User: The target is a DUF3786 domain-containing protein from Acetoanaerobium.

Target sequence: MSLTDDRQGRVPFEYIREKFSKANPEIMAINTFSKLIDSTIHMDFMGRPYAVEHPSGKIFDENNKEVEFYTVRTLFLRFLVNGQGIKPTGKDVTYKDIPGGLVYYPNFSKRTIERLAKSYGSDLEKFESDMQSIGAVKVLQGDKAYKFPFMNETYMTFIIWEKDEEFPPAANILFDQNIQFYFDAEDLAVVPDVAIDIIKNKGIMPDWIGLYKKKSI

Starting 68-residue minibinder: SERLFRTVKRFFDVNYIGRYIGDDEAEEGLDEFIEENGDEFDEDDDDLRDDARDALEEVMEEWDEENQ

Computed backbone of the complex, before any changes:
Amino acid sequence: MSLTDDRQGRVPFEYIREKFSKANPEIMAINTFSKLIDSTIHMDFMGRPYAVEHPSGKIFDENNKEVEFYTVRTLFLRFLVNGQGIKPTGKDVTYKDIPGGLVYYPNFSKRTIERLAKSYGSDLEKFESDMQSIGAVKVLQGDKAYKFPFMNETYMTFIIWEKDEEFPPAANILFDQNIQFYFDAEDLAVVPDVAIDIIKNKGIMPDWIGLYKKKSI
Amino acid sequence: SERLFRTVKRFFDVNYIGRYIGDDEAEEGLDEFIEENGDEFDEDDDDLRDDARDALEEVMEEWDEENQ
Repeated sequence: MSLTDDRQGRVPFEYIREKFSKANPEIMAINTFSKLIDSTIHMDFMGRPYAVEHPSGKIFDENNKEVEFYTVRTLFLRFLVNGQGIKPTGKDVTYKDIPGGLVYYPNFSKRTIERLAKSYGSDLEKFESDMQSIGAVKVLQGDKAYKFPFMNETYMTFIIWEKDEEFPPAANILFDQNIQFYFDAEDLAVVPDVAIDIIKNKGIMPDWIGLYKKKSI
Repeated sequence: SERLFRTVKRFFDVNYIGRYIGDDEAEEGLDEFIEENGDEFDEDDDDLRDDARDALEEVMEEWDEENQ
């Protein structure tokens, strides 16, 4: 873990937290299909309930444990601030179809698609077990594919092609087309990477040791 | 060949899933296919590309049938 990652995490987070604190929480709740109760915005993340306090921007999981990892907190607050209230369309798109996606595709592919293939492309049973553990819904694409919500009414589909004697493992990721009305291309390079961490942890927020993501031992 | 078809199908299934491919996208995809897979085949690039294009047409027909 490097000091550069910490400073990048803290600065982007503090920027969006300030915008969040000045934004109208009733409008944010409406535009993200969240529920405002008093000064707390209730929403779902990866199929579990979370609470976001306004104006502080503090985020708590279902056990009232505060979420500390800057990357995840930044995604929560950008979702709430930038959300435009667009319901799922039922039409799936790739990252390349998102505004700006072509420019950032190499980073997206390395962080998400290649990671997904490496994680599960040699073990479809584990892929299915992990996806089922978060309540993901099986869909018919590739060798195995599952659709699941990220935040509220935003959806991803993870698709695996298993390795064999002829081909290495492969993967792809689809989003419901409404995703672009909640996240820009830079965030969307991070979104599936975060989702993979949580899926590998059976749907429970990993212990990233406070503010930073720790490499696995 | 059967191996070429399987390789084209795998490449396009993986990289172009969820997309309709027009003529320009198909030609770009074939360029990428040759760049990534051309060394696995003995044919020269022009012959391989023609054969891959024929295979891609069959792959796209399969996609249309699956969506009916």

Where is the site?

Advisor: It spans target strands carrying Ile159, Trp161, Ala170 and Asn172, and loops carrying Gln141, Phe167 and an acidic stretch from Glu162 to Glu166. The binder meets it with helix 1 and the following loop. All structures and binding outcomes here are computed, not measured.

User: In binder helix 1, Arg6 salt-bridges target Glu166 and touches Phe167, while Val14 contacts target Trp161, Ala170 and Asn172. Is R6H with V14W predicted to strengthen or weaken binding?

Advisor: Predicted to weaken it greatly. No reliable pose emerges. Losing the salt bridge or forcing in a bulky ring could each be responsible.

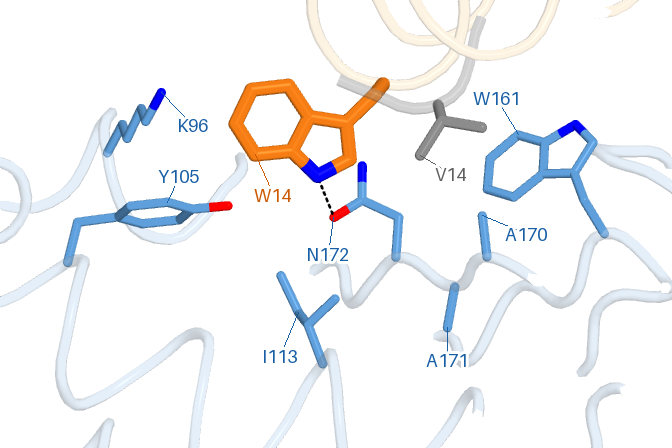
V14W with target Trp161, Ala170 and Asn172; close-ups show old side chains gray, new ones orange and target residues blue. In every panel, a dashed line is a polar contact in that particular model; the text follows the consensus of the predictions, so the two can differ.

User: Is V14L alone, at that contact with target Trp161 and Ala170, likely to gain or lose affinity?

Advisor: Likely to lose it. The binder's placement becomes uncertain, but longer leucine may fit poorly where compact valine sits.

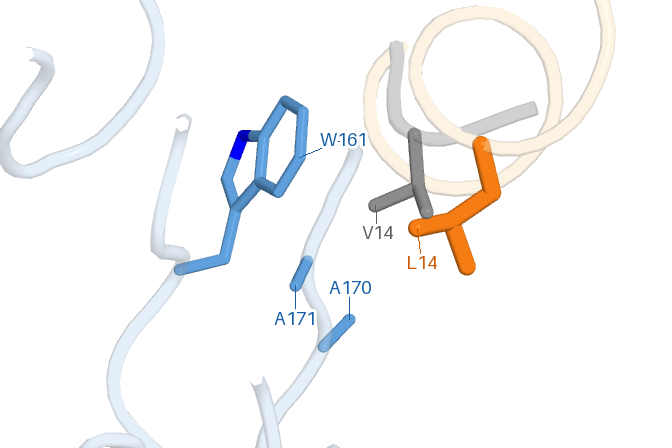
V14L with target Trp161, Ala170 and Ala171.

User: Binder Ala26, in helix 2, has no consistent target contact. Up, down or flat after A26F?

Advisor: Flat, by prediction. Phenylalanine finds no lasting partner either, so the starting design remains the running best.

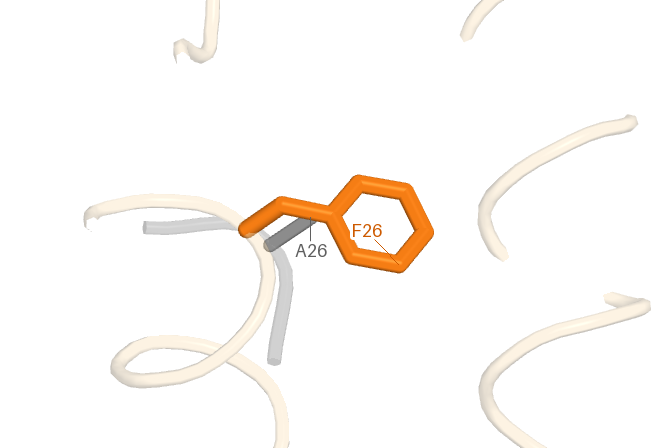
A26F, with no target residue near enough to draw.

User: Binder Asp13, in helix 1, rests against target Trp161. Is D13F worth pursuing?

Advisor: No, predicted binding is far worse. Pairing two aromatic rings sounds attractive, but there is no dependable pose, so contacts cannot explain the loss.

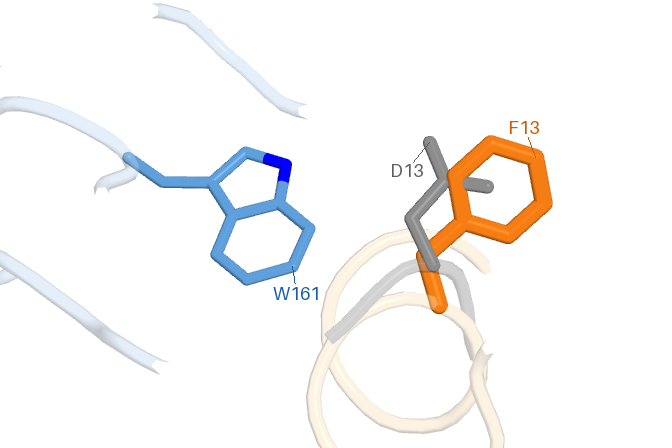
D13F with target Trp161.

User: Binder Arg10, in helix 1, lies against target Trp161 and Phe167 and hydrogen-bonds to the Glu162 and Pro168 backbones. The binder's loop Arg19 grazes target Thr94, Lys96 and Asp97. Does R10L with R19H at least match the running best?

Advisor: No, it is predicted to fall far short, with no settled pose. Leucine cannot make arginine's side-chain hydrogen bonds, a plausible cause, though neither replacement is isolated.

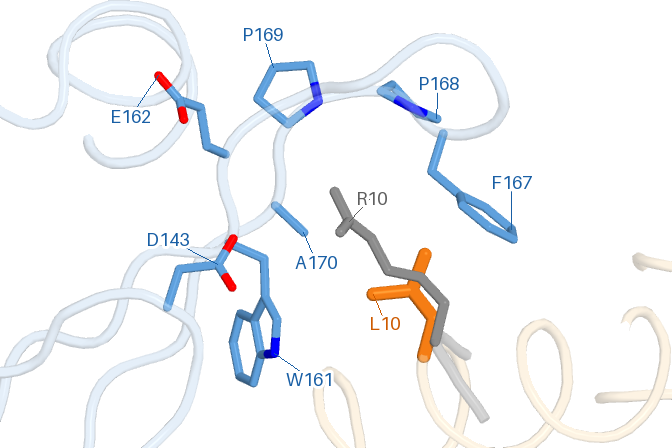
R10L with target Trp161, Glu162, Phe167 and Pro168.

User: In the binder's loop, Ile17 touches target Gln141, Ile159, Trp161 and Asn172. Is binding preserved with I17P?

Advisor: Preserved and improved, in the prediction. Pro17 sits against target Thr94, Asn172 and Leu174, with a backbone hydrogen bond to Gln141, although binder Arg6 leaves target Phe167. Proline's ring may hold the loop in a suitable shape. This becomes the running best.

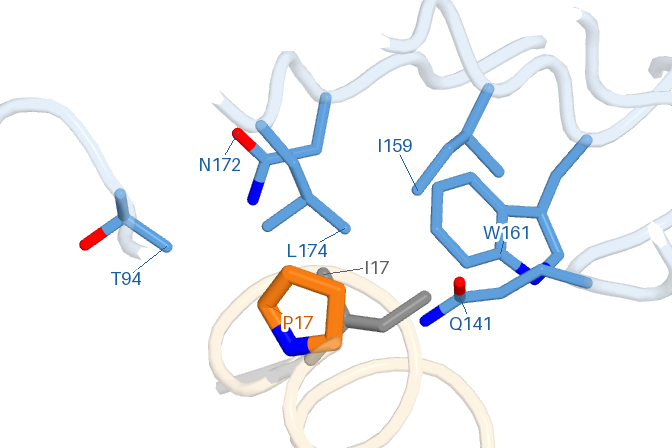
I17P with target Thr94, Gln141, Asn172 and Leu174.

User: Binder Thr7, in helix 1, touches target Phe167; the binder's loop Tyr20 has no regular partner. Should T7M with Y20D strengthen or weaken binding?

Advisor: The pair is predicted to strengthen it, and both carry forward. Met7 keeps the Phe167 contact, Asp20 has no stable one, and binder Arg19 gains a hydrogen bond to target Gln141. Methionine may cover the aromatic ring better, but either replacement could be responsible.

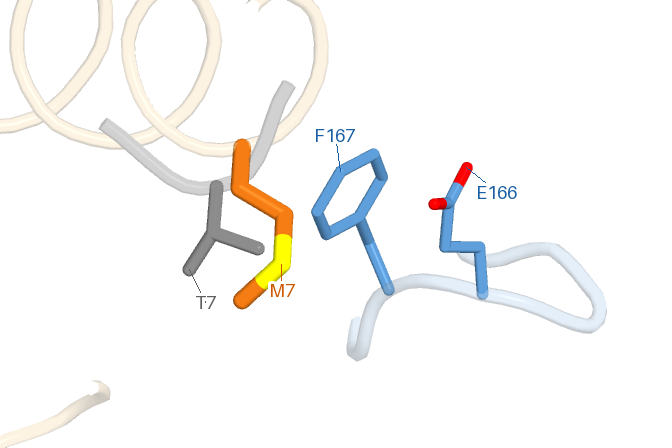
T7M with target Glu166 and Phe167.

User: In the binder's loop, Pro17 contacts target Thr94, Gln141, Asn172 and Leu174, while Gly18 brushes Thr94 and Leu174. Is P17T with G18K likely to gain or lose affinity?

Advisor: Likely to lose a great deal. Thr17 trades target Thr94 for Ile159 and Trp161, Lys18 only skims target Gln141, and binder Arg19 loses its hold on Gln141. Removing both proline and glycine probably reshapes the loop.

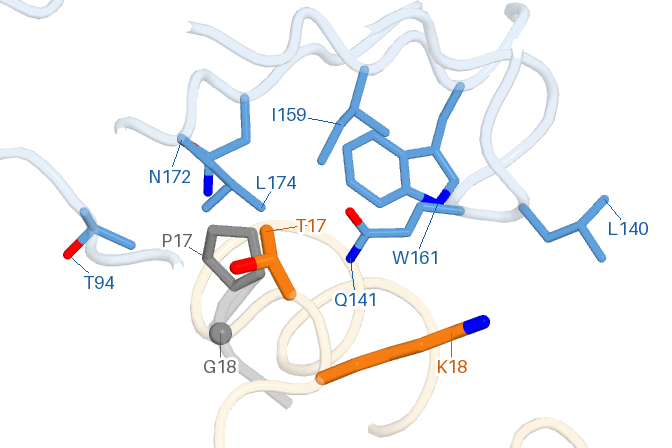
P17T and G18K with target Thr94, Gln141, Ile159 and Trp161.

User: Binder Arg6 still salt-bridges target Glu166. Up, down or flat after R6Y?

Advisor: Predicted binding is flat, so Arg6 stays. Tyr6 hydrogen-bonds to target Asp164 and touches Glu166 and Phe167. Binder Arg3 and Arg10 gain salt bridges to target Glu166 and Asp164 respectively, and binder Met7 reaches Glu166. These gains may merely offset the lost bridge.

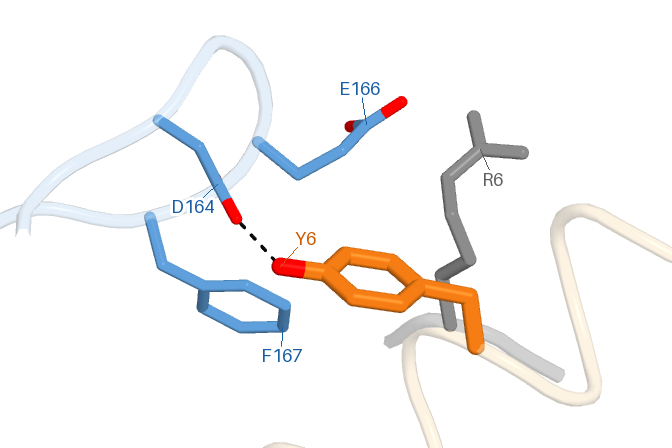
R6Y with target Asp164, Glu166 and Phe167.

User: Binder Asn37, in helix 2, makes no sustained target contact. Is N37F worth pursuing?

Advisor: Yes, it is predicted to bind better and becomes the running best. Phe37 meets target Phe167, and binder Arg3, Met7 and Arg10 gain the same contacts as with R6Y. Since that design was flat, the aromatic pairing is the likelier cause.

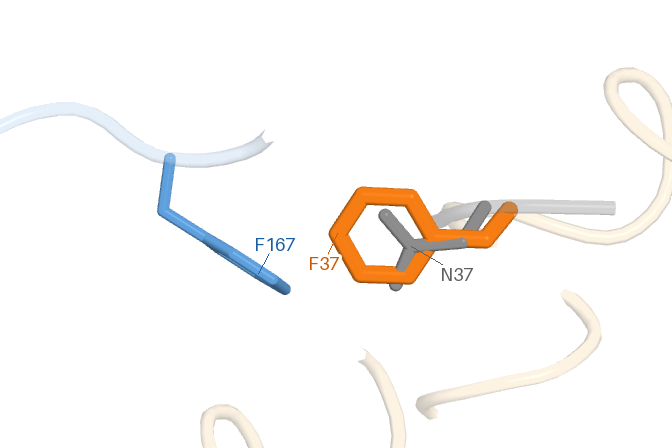
N37F with target Phe167.

User: Binder Arg3, in helix 1, now salt-bridges target Glu166. Is R3K at least as good as the running best?

Advisor: Yes, predicted binding about matches it, though Arg3 stays. Lys3 hardly reaches Glu166, but binder Glu40 is no longer near that like charge, which may compensate.

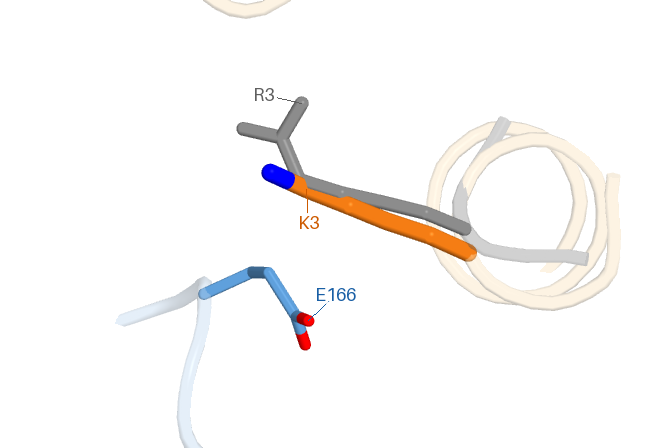
R3K with target Glu166.

User: Is binding preserved with R3H, at the same bridge to target Glu166?

Advisor: No, predicted binding is reduced. His3 also hardly reaches Glu166, and binder Glu40 again sits clear, so contacts don't distinguish it from lysine. Mostly neutral histidine may lack the longer-range attraction to this acidic loop.

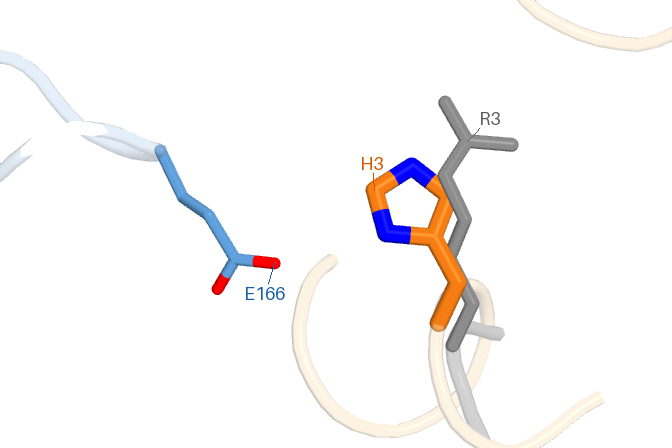
R3H with target Glu166.

User: The binder's loop Gly18 lightly touches target Thr94 and Leu174. Is G18L predicted to strengthen or weaken binding?

Advisor: Predicted to weaken it sharply. Leu18 finds no steady partner, binder Arg10 loses its bridge to target Asp164, and binder Arg19 leaves target Gln141. The loop may need backbone angles that glycine adopts most easily.

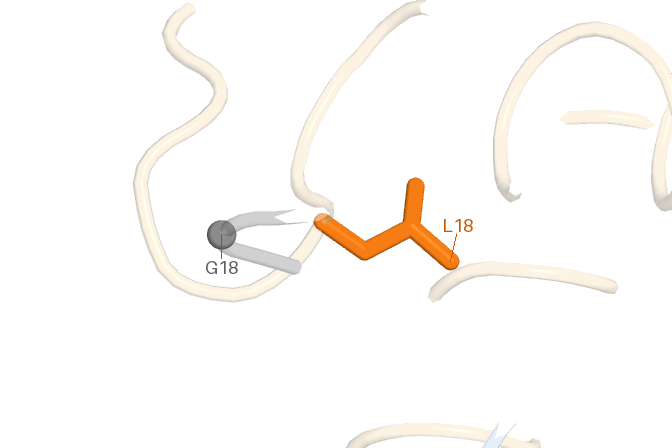
G18L, with the old binder laid onto the new pose and no target residue near enough to draw.

User: Binder Val14 nestles against target Trp161 and Ala170, with a backbone hydrogen bond to Asn172. Would V14M gain or lose affinity?

Advisor: It is expected to lose affinity. Met14 keeps those contacts, and both it and binder Phe11 reach target Phe167, so the contacts offer no clear explanation. As with leucine, a longer side chain may fit less comfortably.

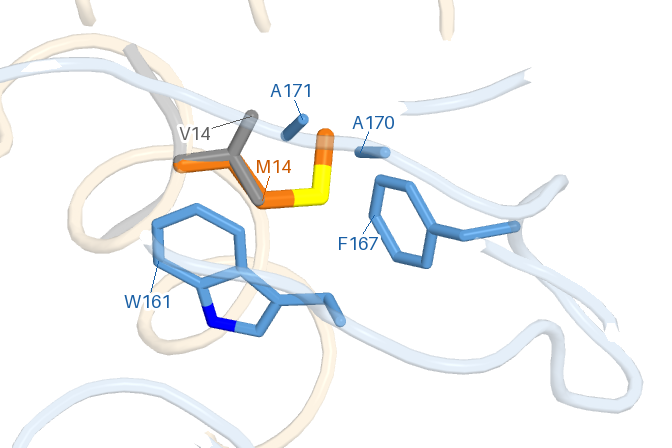
V14M with target Trp161, Phe167 and Ala170.

User: The binder's loop Pro17 contacts target Thr94, Gln141, Asn172 and Leu174. Up, down or flat after P17I?

Advisor: Far down, by prediction. Ile17 resumes its original contacts with target Gln141, Ile159, Trp161 and Asn172, while binder Arg19 loses Gln141. This supports the idea that proline organizes the loop.

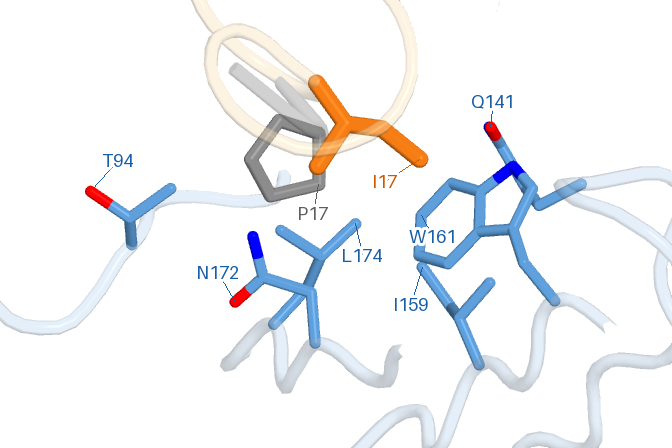
P17I with target Gln141, Ile159, Trp161 and Asn172.

User: Which design is best overall?

Advisor: The one carrying T7M, I17P, Y20D and N37F. Its interface is confidently modelled, and its predicted binding is far better than the starting design's.

Its sequence: SERLFRMVKRFFDVNYPGRDIGDDEAEEGLDEFIEEFGDEFDEDDDDLRDDARDALEEVMEEWDEENQ

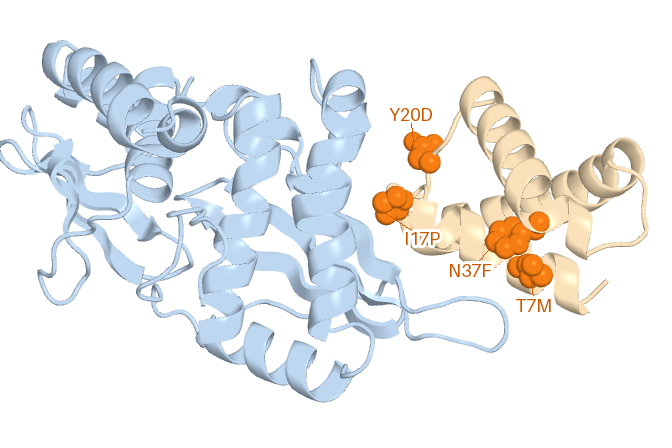
The final complex, with the target pale blue, the binder pale orange and side chains that differ from the start as orange spheres.

User: What does this target want from a binder?

Advisor: The predictions favor covering two target aromatics: Trp161 with binder Arg10, Asp13 and compact Val14, and Phe167 with binder Met7, Arg10 and aromatic Phe37. They favor positive charge facing the target's acidic loop, with arginine or lysine at binder position 3 and Arg10 bonding to target Asp164 and the nearby backbone. In the binder's loop, they favor Pro17 and Gly18, which appear to keep Arg19 against target Gln141.

They disfavor larger side chains at binder positions 14 and 18, phenylalanine at 13, histidine at 3 and isoleucine at 17. Extra contacts alone do not ensure better predicted binding.